Researcher: What is the target, and where does the binder sit?

Modeller: It is the C-terminal phosphagen kinase domain of arginine kinase Oct f 2, from Amphioctopus fangsiao. The site combines loops and helices, with hydrophobic side chains bordered by polar and charged groups. All the structures and effects here are computed from predictions of the interface, not measured.

Researcher: The target sequence is: MIVSTRVRVGRSHDSFGFPPVLKKDDRIKMEQVSVEALKSLDGELAGSYFPLANMSADVQKQLTEDHFLFNDSDRFLKAASGYDDWPIGRGIYFSENKTFLCWVNEEDHLRLISMQKGGNLGEVYKRLVSAINKMEKKLNFAKKDNMGYLTFCPSNLGTTMRASVHIKIPKLSQRSDFKSICDKYNLQARGIHGEHTESVCGVYDISNKRRMGLTEYEAVTEMMRGVNEIIREETNS

The starting design, a 67-residue minibinder, is: RPRSKFTLADILEAFIDKWEKSGGNAEATYAYMRDLVKDFPPDSPQYLYIQQILEVLQEEIEEERRQ

Structure prediction before any mutation:
Amino acid sequence: MIVSTRVRVGRSHDSFGFPPVLKKDDRIKMEQVSVEALKSLDGELAGSYFPLANMSADVQKQLTEDHFLFNDSDRFLKAASGYDDWPIGRGIYFSENKTFLCWVNEEDHLRLISMQKGGNLGEVYKRLVSAINKMEKKLNFAKKDNMGYLTFCPSNLGTTMRASVHIKIPKLSQRSDFKSICDKYNLQARGIHGEHTESVCGVYDISNKRRMGLTEYEAVTEMMRGVNEIIREETNS
Amino acid sequence: RPRSKFTLADILEAFIDKWEKSGGNAEATYAYMRDLVKDFPPDSPQYLYIQQILEVLQEEIEEERRQ
């Protein structure tokens, strides 16, 4: 029923300006500091860093097939100087088993992503927290008492967290109360379509909406409760 | 600096400052940002950025009212 699970957070270095004021040399310095912290990761988090500049065709193909590669096509980011000097200073770290990924200098300074096939939101979240804690031993992330961790992208404000599951719900998704169930747990639901299949029936991306006024743990807990009810309702449909 | 000259970084800092000073009050922060957006042309990056912030705050206000 659950096809995949992903949890993502954004982070900013407290010693660097936000992206609209970040210059090329500072972006390169920030990349270097970030990579040093990423290379210290071990165990299940151990992996490699791949700069976007001069990325080999093999690595580019692999990342594209896995849907890990980011690009410079966002219209707002272009207008906000988010793509200045592209692709210099940008890169992707990923763990050997592809369960942890970090984008460097994409939209925010860092995006840390934990993921796996199937559904275990608790396990995916714990892996992400482990990575964050280890990186915080080497880096200082910008934060405020009430806002929490600071990011430039509005979708990342507050907790900075987006948890997402891809789930098959062909019965529930046809019900008139599907939206009200999602609203009850503050969930965003979006249908998933392949370019050549209008018949990807009932596959949805379900993600948390709330970003502010709660902790990361509270947001994950609310989503877990919502996803469990969605599974129950689909099974009983 | 006059509000009409705010950069995107100025806008983010103004939003964070209002949120922190209000103790995380989504309605007070929304009202402030809604007033601020009037200083920018609708097609400007500043306007678009503030609109995104307003959307995030609206979601928080709706959740608080359910509580």

The binder faces the target with helices 1 and 3. Each mutant is compared with the working design, initially this sequence. What does the binder swap K5E do?

Modeller: K5 lies in a loop and makes no consistent contact with the target. The swap is predicted to be neutral. Glutamate finds no partner either, which probably explains why reversing the charge matters so little.

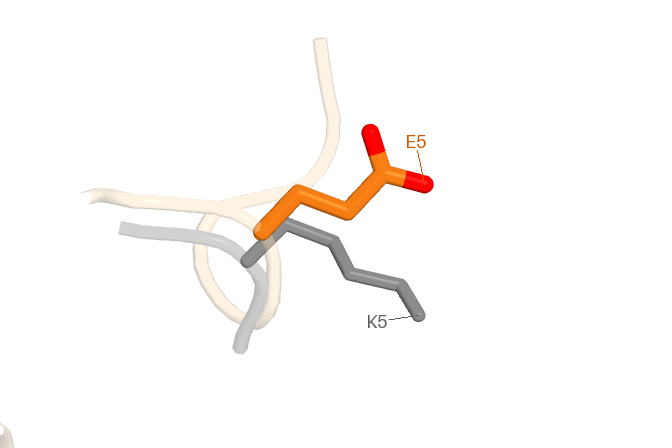
K5E, with no target residue near enough to draw; close-ups show old side chains in gray, new ones in orange and target residues in blue. Throughout, dashed lines are the polar contacts of just the one model drawn; the text goes by what most predictions agree on, which may be fewer bonds.

Researcher: What about Q52F+V56D, in helix 3?

Modeller: Both original residues rest on target P154, and V56 also meets target R211 and M212. This mutant is a far poorer predicted binder, and cannot be placed reliably on the target. Burying aspartate's charge against hydrophobic side chains is a plausible cause, but the two effects cannot be separated.

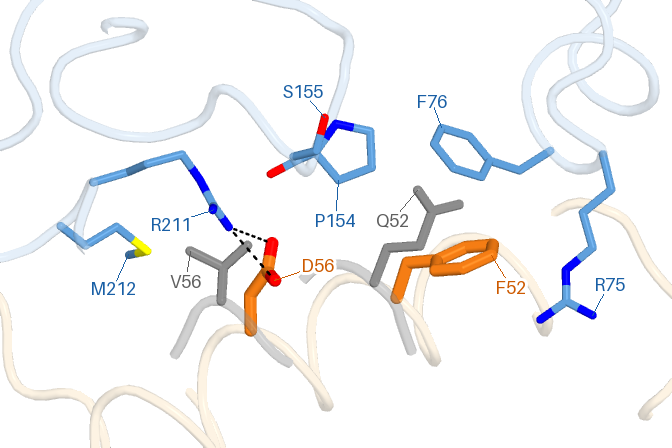
Q52F+V56D with target R75, F76, P154, R211 and M212.

Researcher: And Q51R?

Modeller: Q51, also in helix 3, has no lasting target partner. Predicted binding is essentially unchanged. Arginine gains no partner, and the loss of binder L8's contact with target P20 appears tolerable.

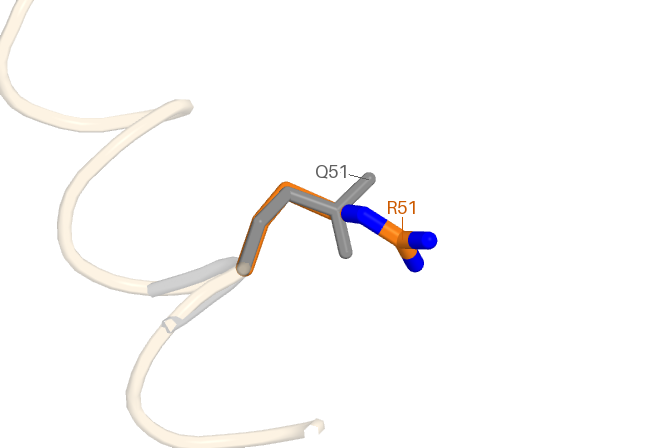
Q51R, with no target residue within drawing range.

Researcher: What happens with E20N?

Modeller: From helix 1, E20 lies against target K144 and N146, and hydrogen-bonds to N146 and the backbone of D145, N146 and M147. The swap is predicted to destabilize the complex greatly. Asparagine only grazes that loop, and binder E60 loses its salt bridge to target R210. A shorter, uncharged side chain probably cannot reach and hold several backbone groups as glutamate's carboxylate does.

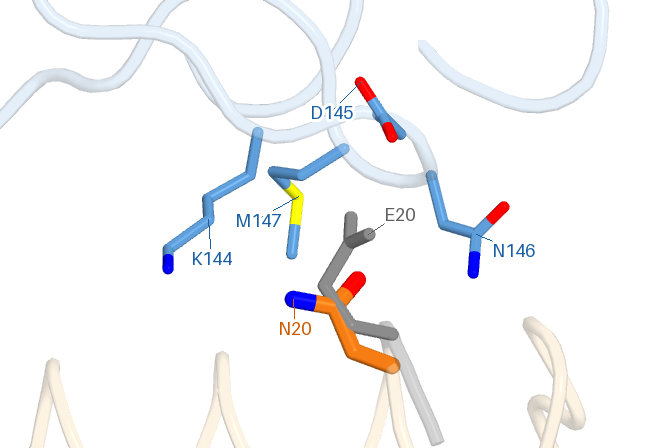
E20N with target K144, D145, N146 and M147.

Researcher: How does E13Y+D43G fare?

Modeller: Neither E13 in helix 1 nor D43 in a loop consistently touches the target. The pair is predicted to be neutral. Tyrosine reaches target F18 and glycine brushes target R75, while other contacts come and go. The gains may simply offset the losses.

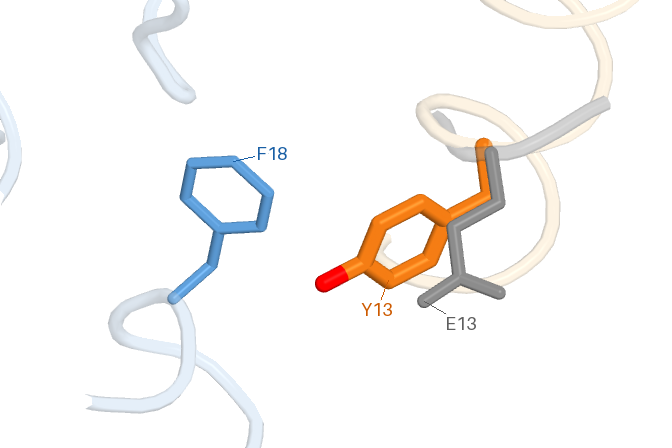
E13Y with target F18.

Researcher: And Y49L+Q52W?

Modeller: In helix 3, Y49 sits against target F76, F152 and P154 and hydrogen-bonds to the F152 backbone, while Q52 touches P154. The mutant is a poorer predicted binder. Leucine keeps F76 and P154 but loses both interactions with F152, and tryptophan spreads over target F76, C153, P154 and S155. That broader packing may not repay the missing tyrosine ring and hydroxyl, though neither swap is isolated.

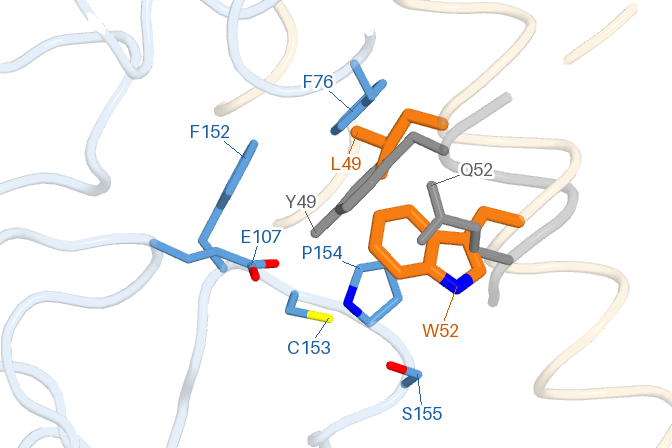
Y49L+Q52W with target F76, F152, C153, P154 and S155.

Researcher: What does F15L+E20Q do in helix 1?

Modeller: F15 nestles against target M147, L157 and M212, and E20 bonds to the target loop around N146. Together the swaps are predicted to be deleterious. Leucine retains only M147, while glutamine keeps just the K144 contact and the bond to the D145 backbone. Reduced hydrophobic packing and lost hydrogen bonds could both contribute.

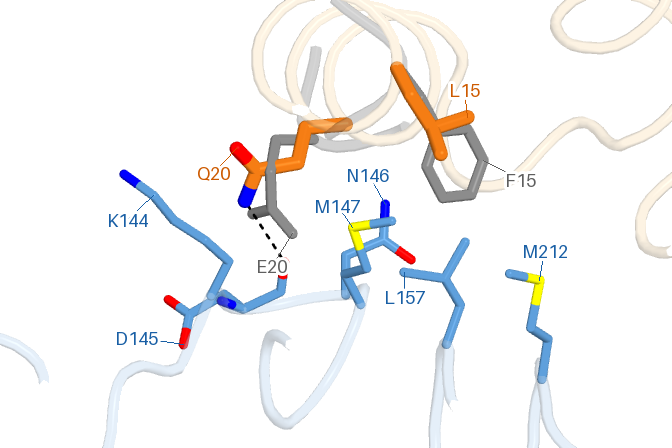
F15L+E20Q with target K144, D145, N146, M147, L157 and M212.

Researcher: What about P45H?

Modeller: P45, in helix 3, leans on target A79. Predicted binding stays about level. Histidine touches A79 too, suggesting that this contact does not require proline.

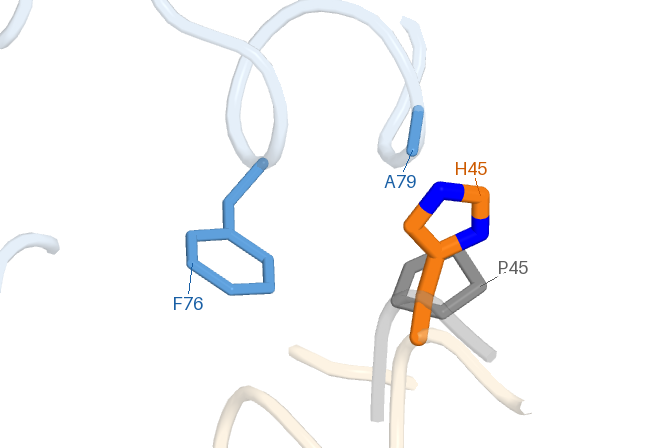
P45H with target F76 and A79.

Researcher: And P45V at the same position?

Modeller: Again the starting point is proline against target A79, and again the swap is predicted to be neutral. Valine adds target F76 and A80, so extra packing here seems to count for little. The starting sequence remains the working design.

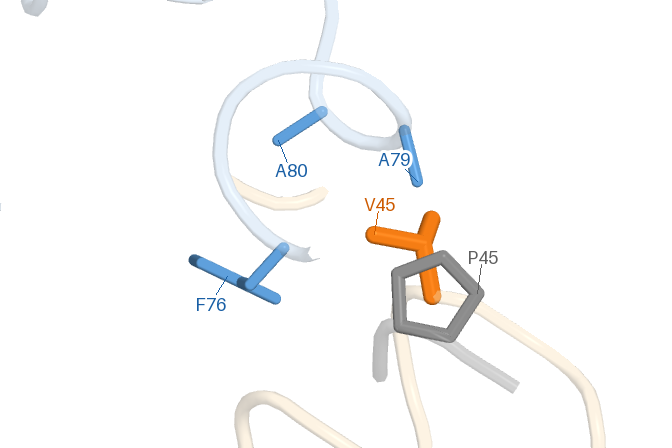
P45V with target F76, A79 and A80.

Researcher: How does W19Y compare?

Modeller: W19, in helix 1, contacts target N146, M147 and M212 and hydrogen-bonds to the N146 backbone. The mutant is a better predicted binder and becomes the working design. Tyrosine keeps the same neighbours without that bond. Binder I16 gains target M147, although some other contacts go, including binder E60's salt bridge to target R210. The smaller ring may fit more comfortably, but the contacts alone do not explain the gain.

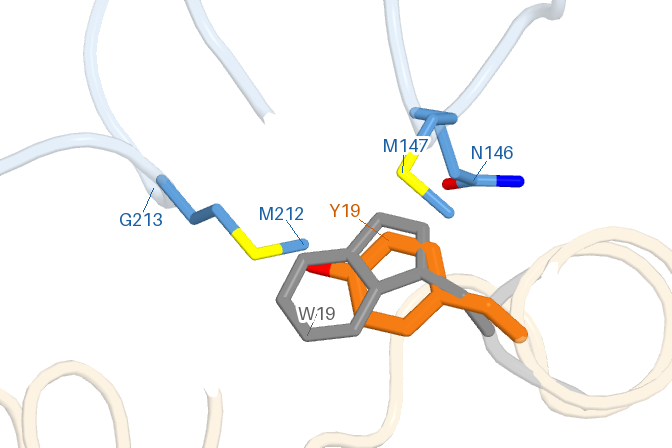
W19Y with target N146, M147, M212 and G213.

Researcher: From there, what does I16M+E63Q do?

Modeller: I16 in helix 1 touches target K144, M147 and L150. E63 in helix 3 forms a salt bridge with target R210 and a hydrogen bond with N186, close to the like-charged target E222. The pair is predicted to be strongly deleterious. Methionine keeps the same partners, and glutamine keeps the hydrogen bond but not the salt bridge. Binder E20 also loses bonds to target N146 and M147. The missing charge, a disturbed fit at that loop, or both may be responsible.

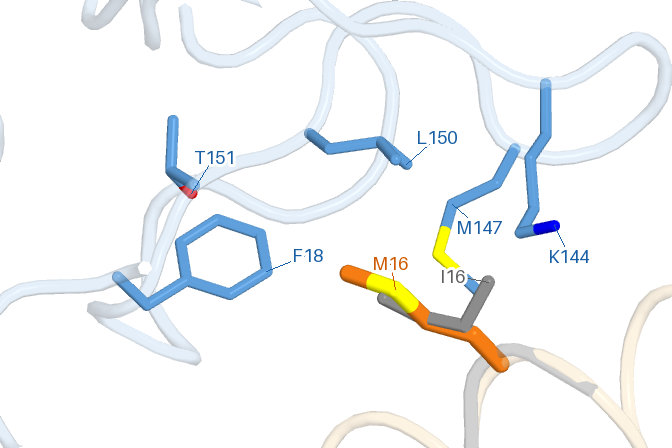
I16M with target F18, K144, M147, L150 and T151.

Researcher: And E20Q+I53E?

Modeller: E20 bonds to the target backbone from D145 to M147, while I53 in helix 3 just skims target L157. The swaps are predicted to destabilize the complex severely, and no dependable binding arrangement emerges. They may weaken the loop bonds while putting a charge beside a hydrophobic surface, but the share of each is unknown.

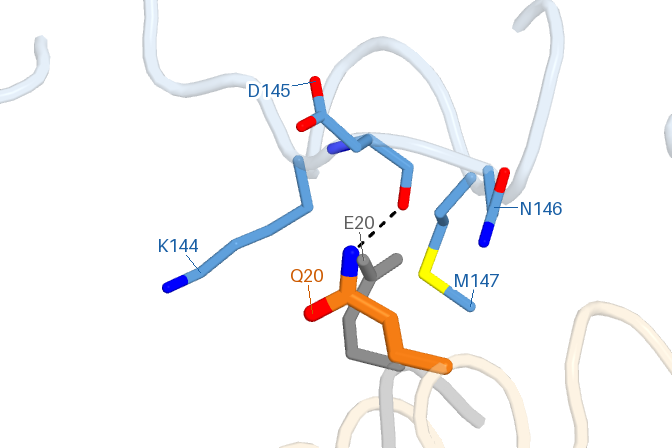
E20Q with target K144, D145, N146 and M147.

Researcher: What happens with R66L?

Modeller: R66, near the end of helix 3, hydrogen-bonds to target N186. This swap is predicted to be neutral and is not kept. Leucine has no regular partner, and binder E63 loses its hydrogen bond to target N186 and its salt bridge to R210. Those links appear dispensable in this mutant.

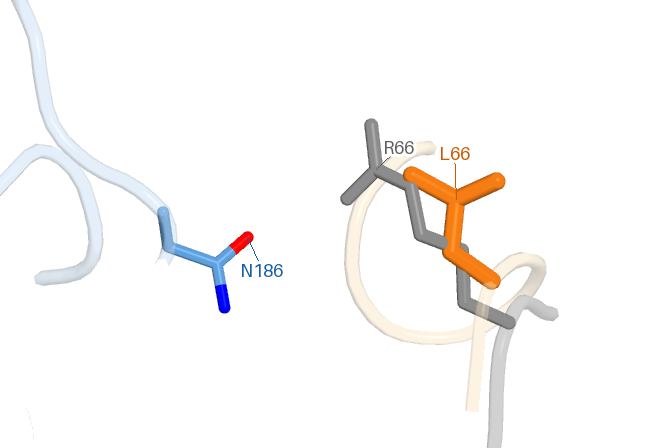
R66L with target N186.

Researcher: What about G23H+G24Q?

Modeller: Both glycines lie in a binder loop, in faint contact with target N186. The result is a much poorer predicted binder. Histidine makes no lasting contact and glutamine only grazes N146, while binder L12, F15 and I16 lose target F152, M147 and L150, respectively. Glycine permits backbone shapes that other residues resist, so replacing the pair may shift how helix 1 sits.

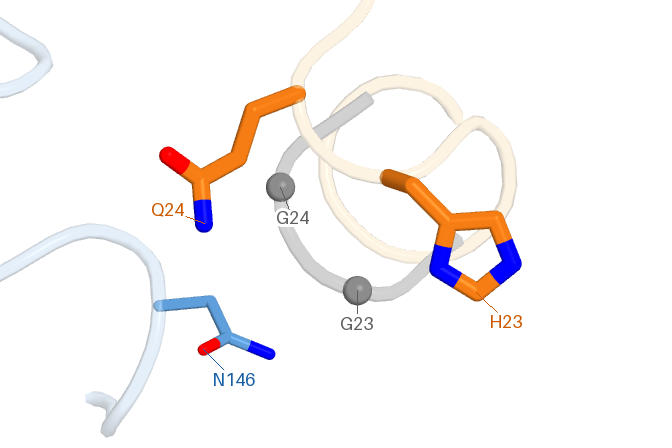
G23H+G24Q with target N186.

Researcher: How does R66T fare?

Modeller: The working design still has R66 bonded to target N186. Threonine is predicted to be deleterious. It scarcely reaches N186, and binder E63 trades its bonds to target N186 and R210 for a salt bridge with K209. R66L loses the same bonds without a penalty, so those losses do not explain the difference.

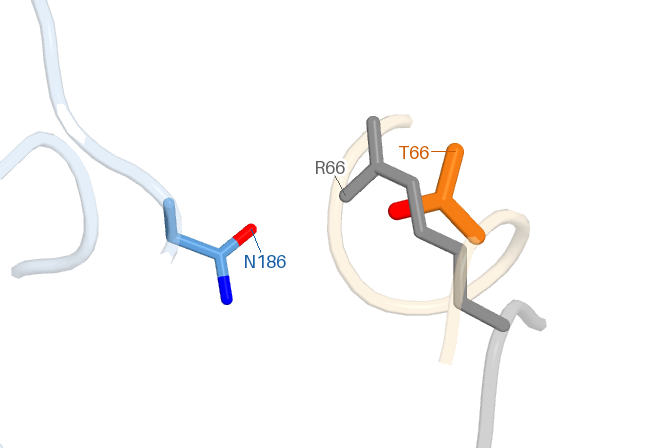
R66T with target N186.

Researcher: And E60D?

Modeller: In the working design, E60 of helix 3 contacts only target M212. The swap is predicted to stabilize the complex slightly, and it is carried forward. Aspartate keeps M212 and restores the salt bridge to target R210, while binder F15 gains contact with M212. The shorter side chain may position the same charge more favorably.

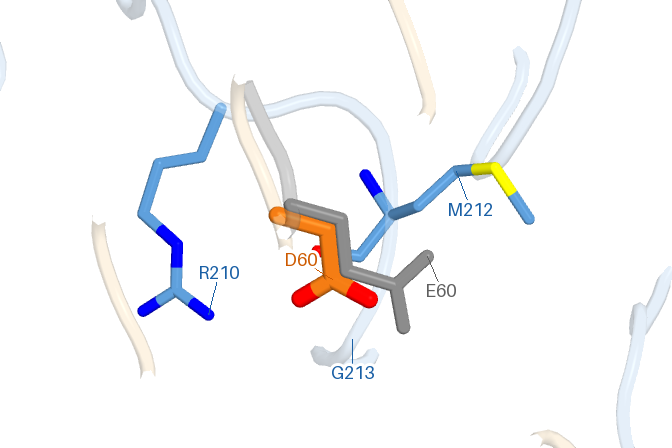
E60D with target R210, M212 and G213.

Researcher: What does A9V+Q52E do?

Modeller: A9 in helix 1 lightly touches target V21, and Q52 rests on target P154. The pair is predicted to be beneficial and joins the working design. Valine fits against target F18, P20 and F152. Glutamate keeps P154, adds target F76 and forms a salt bridge with R75, and binder L48 also reaches F76. Fuller hydrophobic packing and the new charge pair could both help, though neither can be credited alone.

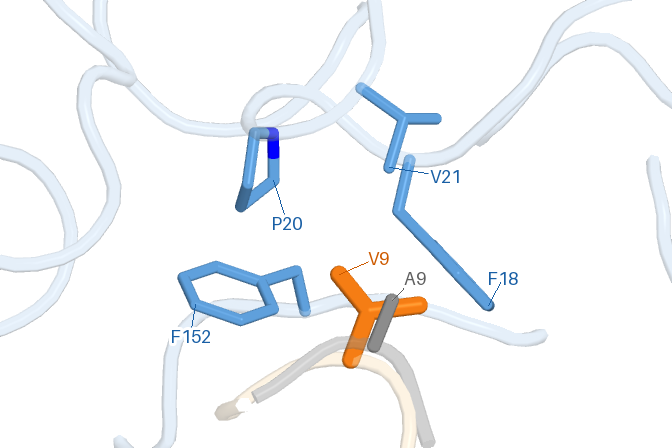
A9V with target F18, P20, V21 and F152.

Researcher: Which design is best overall?

Modeller: The one carrying A9V+W19Y+Q52E+E60D, a far better predicted binder than the start, with a confidently modelled interface. Its sequence is: RPRSKFTLVDILEAFIDKYEKSGGNAEATYAYMRDLVKDFPPDSPQYLYIQEILEVLQEDIEEERRQ

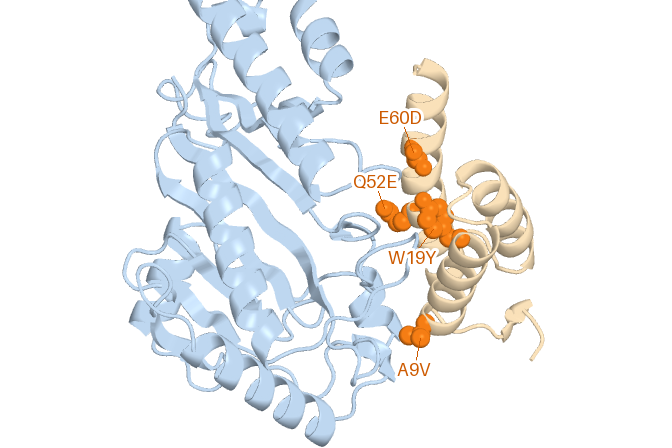
The whole final complex, with the target in pale blue, the binder in pale orange and side chains that differ from the start as orange spheres.

Researcher: So what does this target want from a binder?

Modeller: The predictions favor a hydrophobic face with well-placed polar anchors. On helix 1, binder L8, V9 and L12 cover the patch around target F152, while F15, I16 and Y19 gather around target M147, with tyrosine preferred to tryptophan at 19. The clearest preference is for glutamate at binder position 20, bonding to the target backbone from D145 to M147.

On helix 3, they favor Y49, whose ring and hydroxyl both engage target F152, and a nonpolar V56 against target M212. Acidic binder residues match the target's arginines: E52 with R75, E59 with R211, and D60 and E63 with R210. Binder positions 5, 45 and 51 appear tolerant.

The predictions argue against an amide at binder position 20. With less certainty, because the swaps come in pairs, they also discourage acids at 53 and 56, leucine in place of the aromatics at 15 and 49, replacing I16 and E63 together, and giving up the loop glycines at 23 and 24.